# Design review: a helical minibinder against a bacterial four helix bundle protein

The starting design is a 67-residue minibinder that rests its first two helices against a bacterial four helix bundle protein.

Target sequence: MLKNYRELKVWQKSYKLCLDIYHATEGFPKEERYGLSQQIRRAAVSVPSNIAEGYGRRTTQQYIHALYLAYGSLCELETQLMLCHDLKYLESIKHKNLHMSLKETERMLKAPIKSLEALEKSRSS

Starting binder: DDDEEDERILLQAIRKLLDVFRNVPDADDDMLDDTVRIVLHLVDKMDASPELRRKRRELERAFEARR

Co-folded model of the target and the binder:
Amino acid sequence: MLKNYRELKVWQKSYKLCLDIYHATEGFPKEERYGLSQQIRRAAVSVPSNIAEGYGRRTTQQYIHALYLAYGSLCELETQLMLCHDLKYLESIKHKNLHMSLKETERMLKAPIKSLEALEKSRSS
Amino acid sequence: DDDEEDERILLQAIRKLLDVFRNVPDADDDMLDDTVRIVLHLVDKMDASPELRRKRRELERAFEARR
């Protein structure tokens, strides 16, 4: 019985990832404050935000849509992490740790999507 | 409509989850926990049929016994 979206492990993991992104970007060049730092933090915030928004949706299809929005934000975040690493804003070990956390969040997000979406495909005309 | 469609989706999801609980003792509990919680939540938000309500109770009992 789900009393609040905060009981979801995927939300907890994505929230932790978001905090880790904020900490990791604290040392970025000042020139990126309103550039890459802002963009990557926005993508990171969107992940747990979309998961939480799905909790408020009435239908299964609307909930699946919210989870897909979170998944899209994870893909955006992954791209931006690669860029941060290639631009030398992140040490290799920090990039590796954030990437591992992101992939774990992705795996946890895909499970409910696949469980619910595969059933929807069986109803196509 | 939406409720009829959601009913089919949720019934089938519950049947699959119960099958996993019976046949895959080493399944990833963190991922299963989230999926179960989402399914129970979605059933609670709809005007569920007696069948769906019975399956919801069955899933909840199986989930609690596994914890």

Binder helix 2 supplies most of the interface. Its Met31 lies against target Arg107, Met108 and Ala111, while its Asp34 hydrogen-bonds to the backbone of target Lys9 and Val10. Binder Ile38 and Leu42 meet target Tyr63, and binder Lys45 reaches the target backbone from Tyr55 to Arg57. Helix 1 touches the target around Thr60 and Leu119.

All structures and binding outcomes here come from computation rather than experiment.

## 1. Glu5→Ala, Asp6→Glu, Asp34→Glu, Ile38→Gln

The binder bearing these mutations is predicted to fall far short of the starting design, which remains the current lead. No reliable pose emerges. Lengthening Asp34 may disturb its backbone hydrogen bonds, and Gln38 puts a polar group where target Leu8, Tyr63 and Pro112 met a hydrocarbon, but neither effect is isolated.

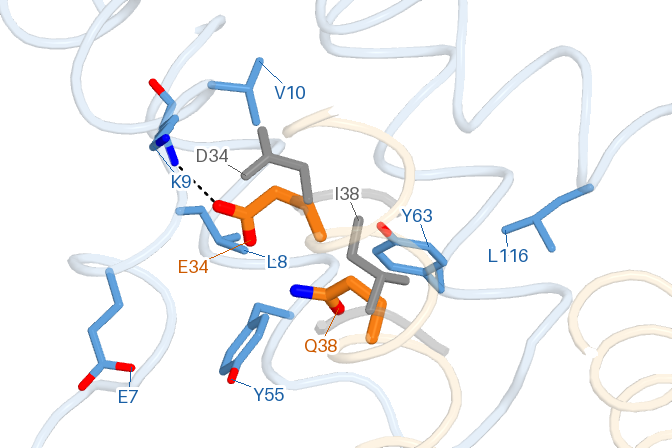
Asp34→Glu and Ile38→Gln near target Leu8, Lys9 and Tyr63, with old side chains gray, new ones orange and target residues blue. Only one of the repeated predictions is pictured each time, with dashes for its possible hydrogen bonds; only those that persist from model to model count as bonds in the text.

## 2. Met31→Ile

Taken on its own, Met31→Ile appears to favor predicted binding, and it enters the current lead. Both side chains contact target Arg107, Met108 and Ala111. The branched, less flexible isoleucine may cover this patch while giving up less freedom of motion.

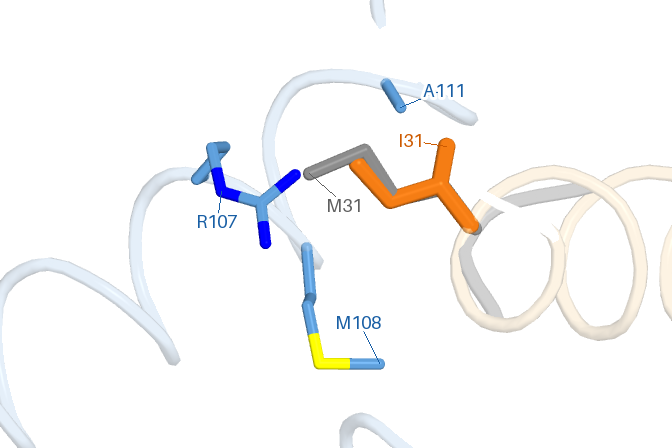
Met31→Ile beside target Arg107, Met108 and Ala111.

## 3. Lys45→Trp

With Lys45→Trp, predicted binding goes down, so lysine stays. Tryptophan still leans on target Arg58 but loses the hydrogen bonds to the backbone of target Tyr55 and Arg57, a likely cost. Binder Asp6 and Ile9 also stop packing against target Thr60.

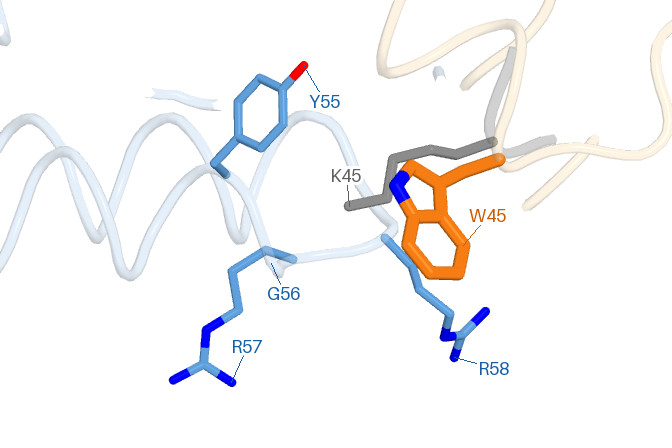
Lys45→Trp beside target Tyr55, Gly56, Arg57 and Arg58.

## 4. Arg37→Met

The binder bearing Arg37→Met is predicted to perform like the current lead and is not adopted. This helix 2 position trades a salt bridge with target Glu7 and contact with target Leu8 for packing against target Leu2. The exchange seems roughly even.

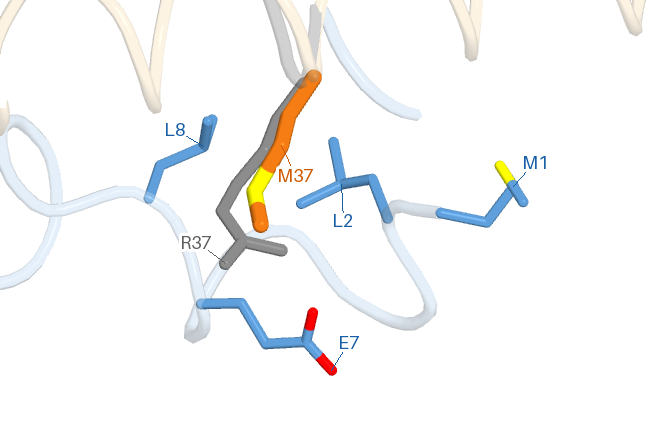
Arg37→Met near target Leu2, Glu7 and Leu8.

## 5. Ile31→Asp

Taken on its own, Ile31→Asp appears to disfavor modelled binding and is dropped. Aspartate forms a salt bridge with target Arg107 but gives up packing against target Met108 and Ala111. Nonpolar coverage seems worth more here than a charge pair.

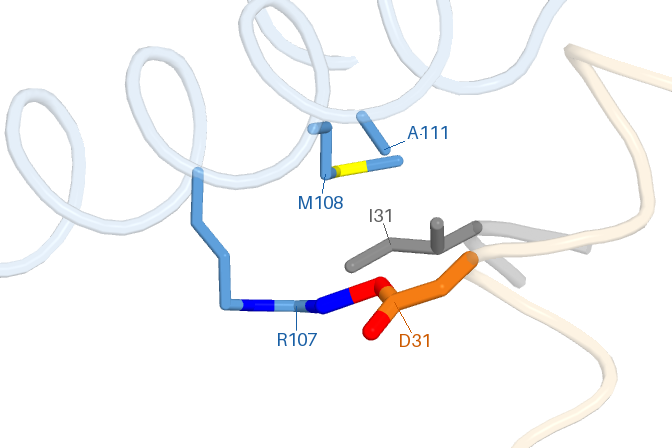
Ile31→Asp beside target Arg107, Met108 and Ala111.

## 6. Leu42→Ala

With Leu42→Ala, predicted binding goes up, and the mutation is carried forward. Leucine rested against target Thr60 and Tyr63, whereas alanine only grazes Thr60. Binder Leu10 replaces Ile9 against that threonine, and binder Gln12 eases off target Leu119. Helix 1 may settle more comfortably, though the contacts do not clearly explain the gain.

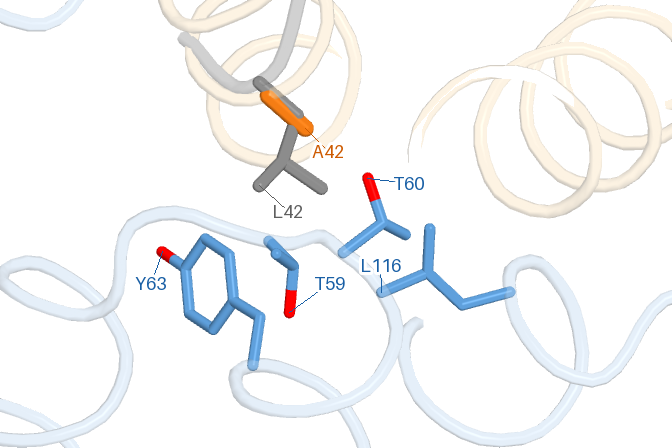
Leu42→Ala near target Thr60 and Tyr63.

## 7. Glu5→Gln, Asp34→Leu, Leu40→Met, Asp44→Glu

The binder bearing this set is predicted to underperform the current lead by a wide margin and is discarded. It cannot be placed on the target with confidence. Leucine cannot reproduce the side-chain hydrogen bonds of binder Asp34, which makes it a plausible but unproven cause.

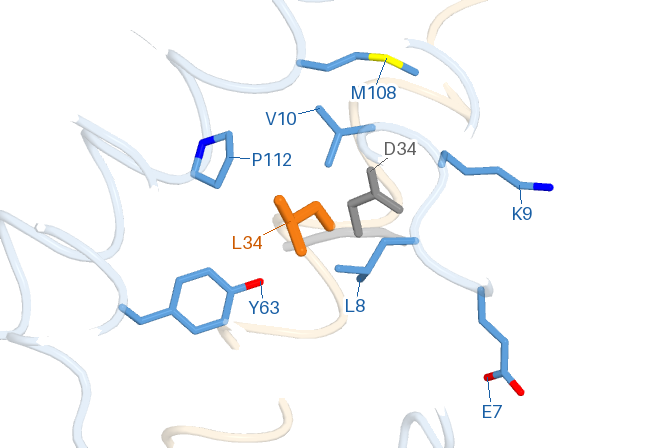
Asp34→Leu near target Leu8, Lys9 and Val10.

## 8. Asp44→Val

Taken on its own, Asp44→Val appears binding-neutral in the prediction and is not kept. Valine, on helix 2, makes fuller contact with target Met1. Elsewhere, binder Asp6 gains a hydrogen bond to target Gln61 while binder Asp2 leaves target Thr59, with no evident net benefit.

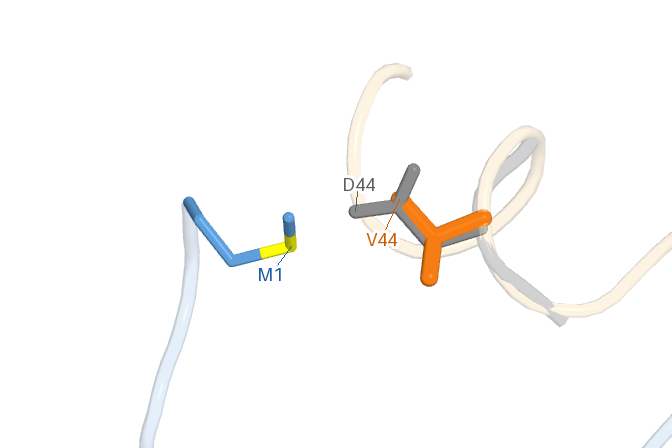
Asp44→Val beside target Met1.

## 9. Lys45→Arg

With Lys45→Arg, predicted binding drops sharply, and lysine is retained. The charge is unchanged, but the hydrogen bonds move from the backbone of target Tyr55 and Arg57 to that of Gly56 and Arg57. Packing against target Arg58 disappears, and binder Leu10, Thr35 and Arg37 lose contacts too. The site seems to suit lysine's compact amino group better than a broad guanidinium.

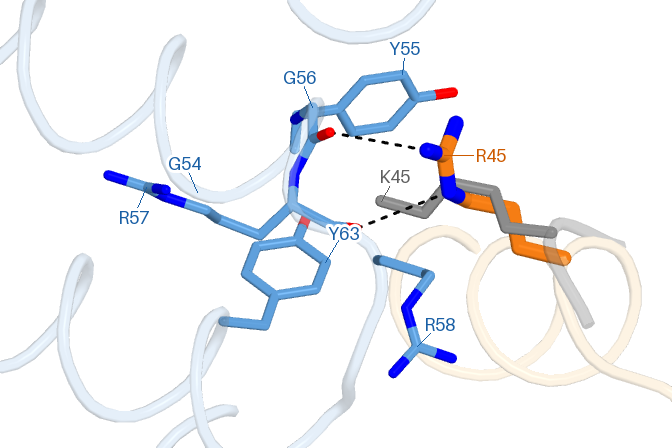
Lys45→Arg beside target Tyr55, Gly56, Arg57 and Arg58.

## 10. Ile31→Lys, Ile38→Leu, Val39→Glu, Glu60→His

The binder bearing these mutations is predicted to trail far behind the current lead and is set aside, with no dependable pose. Binder Lys31 would bring positive charge near target Arg107, and binder Glu39 negative charge near nonpolar target Leu116. Either could contribute.

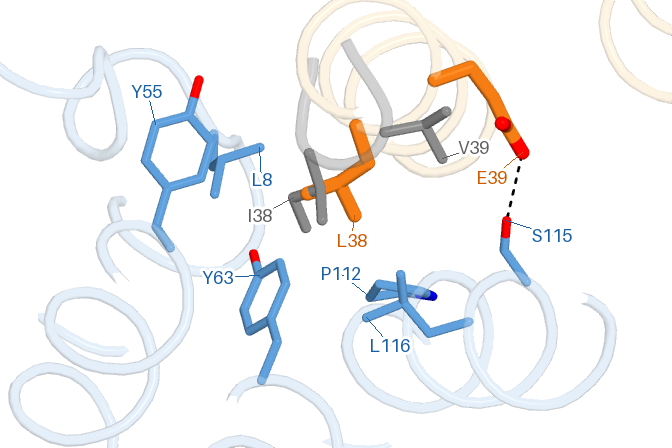
Ile38→Leu and Val39→Glu near target Tyr63, Pro112 and Leu116.

## 11. Ile9→Val, Lys16→Arg, Leu17→Phe, Asp28→Tyr

Taken together, these mutations appear to strongly disfavor predicted binding, and none is kept. Binder position 9 moves from target Ile64 and Leu116 to Leu119, and helix 1 loses packing along target Thr59 to Gln61. In the binder's loop, Tyr28 forfeits a salt bridge with target Arg107 and finds no lasting partner. The cost may be shared between these regions.

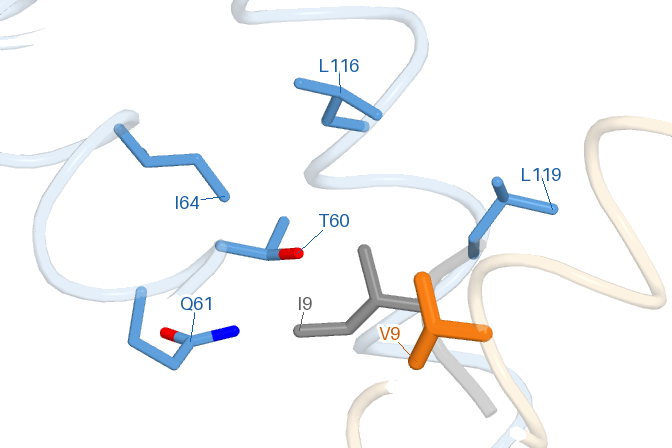
Ile9→Val near target Ile64, Leu116 and Leu119.

## 12. Glu5→Thr, Ile9→Leu, Asp30→Tyr, Thr35→Tyr

With this set, computed binding goes down steeply, and the current lead stands. Binder Tyr35 gains a hydrogen bond to target Ser115, but position 30 loses its salt bridge with target Lys9. Binder Asp2 and Asp6 turn from the Thr59 region of the target toward its Arg123, breaking Asp6's bond to the target Thr60 backbone. These losses probably outweigh the additions.

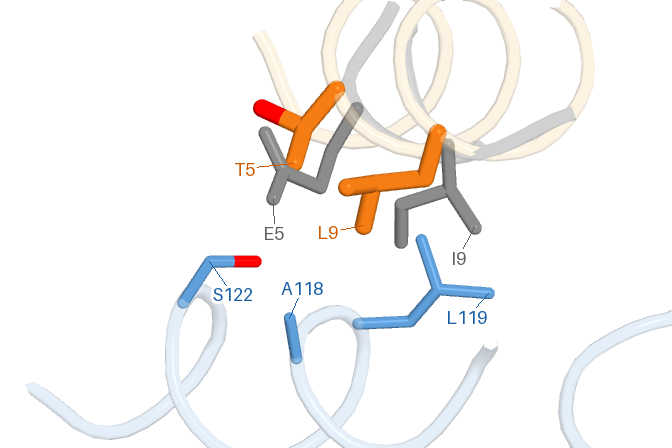
Ile9→Leu and Glu5→Thr near target Ala118, Leu119 and Ser122, with the old binder overlaid on the new pose.

## 13. Gln12→Glu, Thr35→Phe, His41→Asn, Ala42→Phe

The binder bearing these mutations is predicted to outperform the current lead and replaces it. The pose shifts. Binder Phe42 spreads across target Tyr55, Arg58, Thr59, Thr60 and Tyr63, while binder Phe35 extends the contact at target Pro112 to Ser115 and Leu116. Binder Asn41 preserves histidine's hydrogen bond to the target Tyr55 backbone, and binder Glu12 settles against target Leu119.

Broader coverage by the aromatic rings is a reasonable explanation, although no single mutation can take the credit.

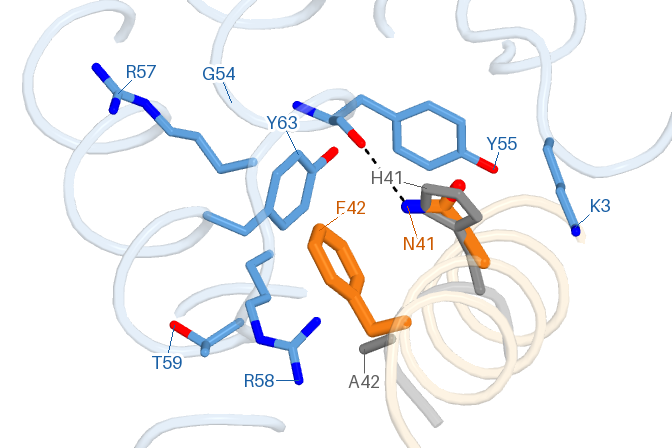
Ala42→Phe and His41→Asn near target Tyr55, Arg58, Thr59 and Tyr63.

## 14. Glu5→Asn, Asp34→Met, Asn41→Leu, Phe42→Lys

Taken together, these mutations appear to heavily disfavor modelled binding and are rejected. No trustworthy pose is found. The binder loses side chains that hydrogen-bond to target backbone at positions 34 and 41 and swaps a well-packed ring for a charge at 42, so several causes are possible.

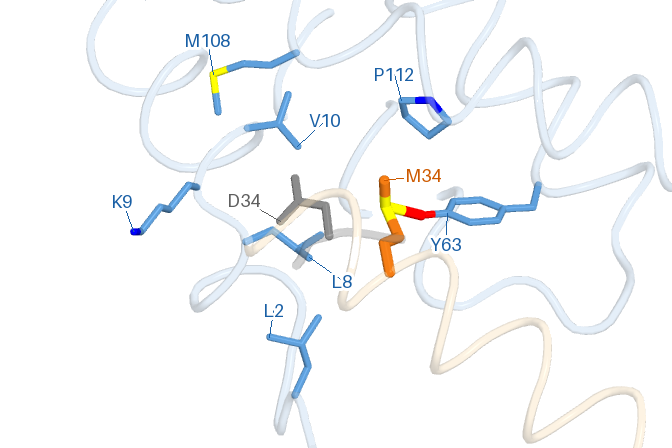
Asp34→Met near target Leu8, Lys9 and Val10.

## 15. Ile9→Val, Asp30→Glu, Ile38→Val, Phe42→Val

With these mutations, expected binding falls a long way, leaving the current lead in place. Binder Val42 retains only target Thr59 and Thr60, and binder Val38 exchanges target Pro112 for Tyr55. Binder Asp3 loses its salt bridge to target Arg58, and binder Asp6 its bond to the target Thr60 backbone. New salt bridges, including binder Glu30 with target Lys13, apparently cannot compensate.

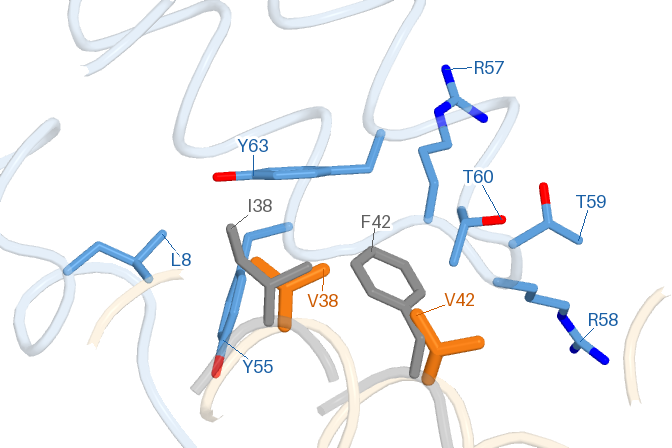
Phe42→Val and Ile38→Val near target Tyr55, Thr60 and Tyr63.

## 16. Arg8→Glu

The binder bearing Arg8→Glu is predicted to perform like the current lead, which keeps arginine. This helix 1 mutation removes a like-charge approach to target Arg123 but sacrifices hydrogen bonds to the backbone of target Leu119 and Glu120. The effects may cancel.

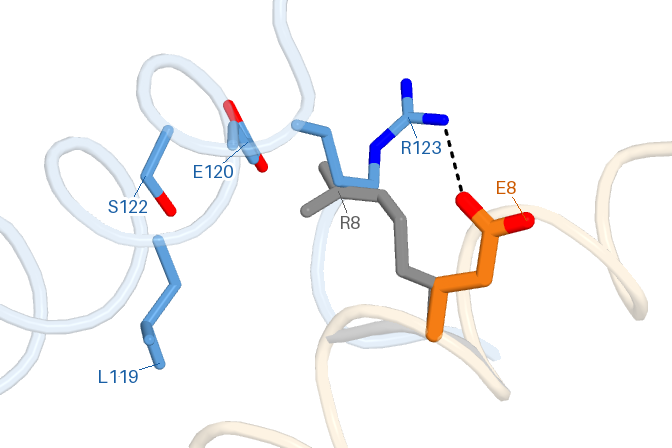
Arg8→Glu beside target Leu119, Glu120 and Arg123.

## 17. Arg8→Glu, Ile31→Glu, Phe35→Leu, Phe42→Leu

Taken as a group, these mutations appear to disfavor predicted binding and are not adopted. Binder Glu31 keeps its packing and adds a salt bridge to target Arg107. However, binder Leu35 loses target Pro112, and binder Leu42 loses target Tyr55, Arg58 and Tyr63. Binder Lys45 also releases the backbone of target Tyr55 and Arg57. Reduced coverage may be responsible, since Arg8→Glu alone changes little.

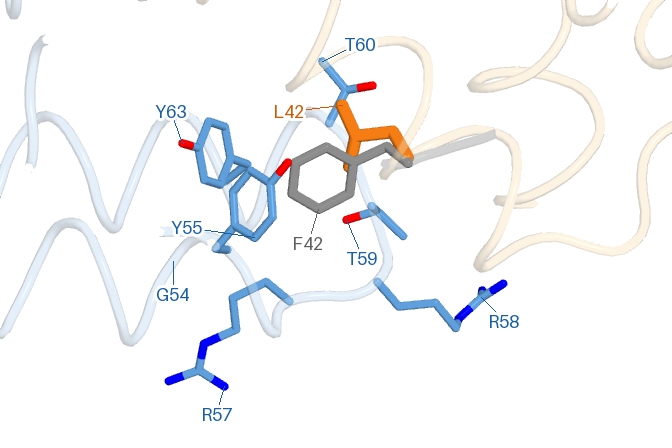
Phe42→Leu near target Tyr55, Arg58, Thr60 and Tyr63.

## The resulting design and what the target wants

The best design is the one from step 13, predicted to bind far better than the start and modelled with a confident interface. Relative to the start, it carries Gln12→Glu, Met31→Ile, Thr35→Phe, His41→Asn and Leu42→Phe.

Final binder: DDDEEDERILLEAIRKLLDVFRNVPDADDDILDDFVRIVLNFVDKMDASPELRRKRRELERAFEARR

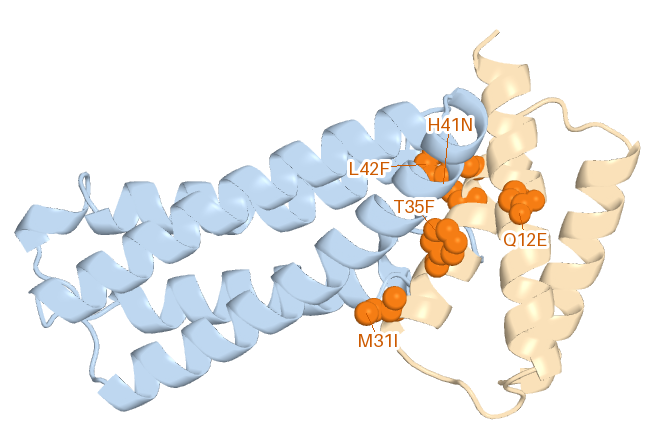
The final complex, with the target pale blue, the binder pale orange and side chains that differ from the start as orange spheres.

The predictions favor a nonpolar stripe along binder helix 2: Ile31 against target Met108 and Ala111, Phe35 and Ile38 around target Pro112, and Phe42 against target Tyr55 and Tyr63. Of these choices, only Ile31 is supported by single mutations. Size alone does not explain position 42, where alanine is favored over leucine.

They also favor polar side chains that reach target backbone: binder Asp34 at target Lys9 and Val10, binder Asn41 at target Tyr55, binder Lys45 at target Tyr55 to Arg57, and binder Asp6 at target Thr60. Binder positions 8, 37 and 44 each tolerate the single substitution tried.

The predictions argue against aspartate at binder position 31 and against arginine or tryptophan at 45. Replacing binder Asp34 or Ile38, or shrinking the phenylalanines, also looks risky, though that evidence comes from combined mutations. An added salt bridge is not expected to repay lost packing or lost hydrogen bonds to the target's backbone.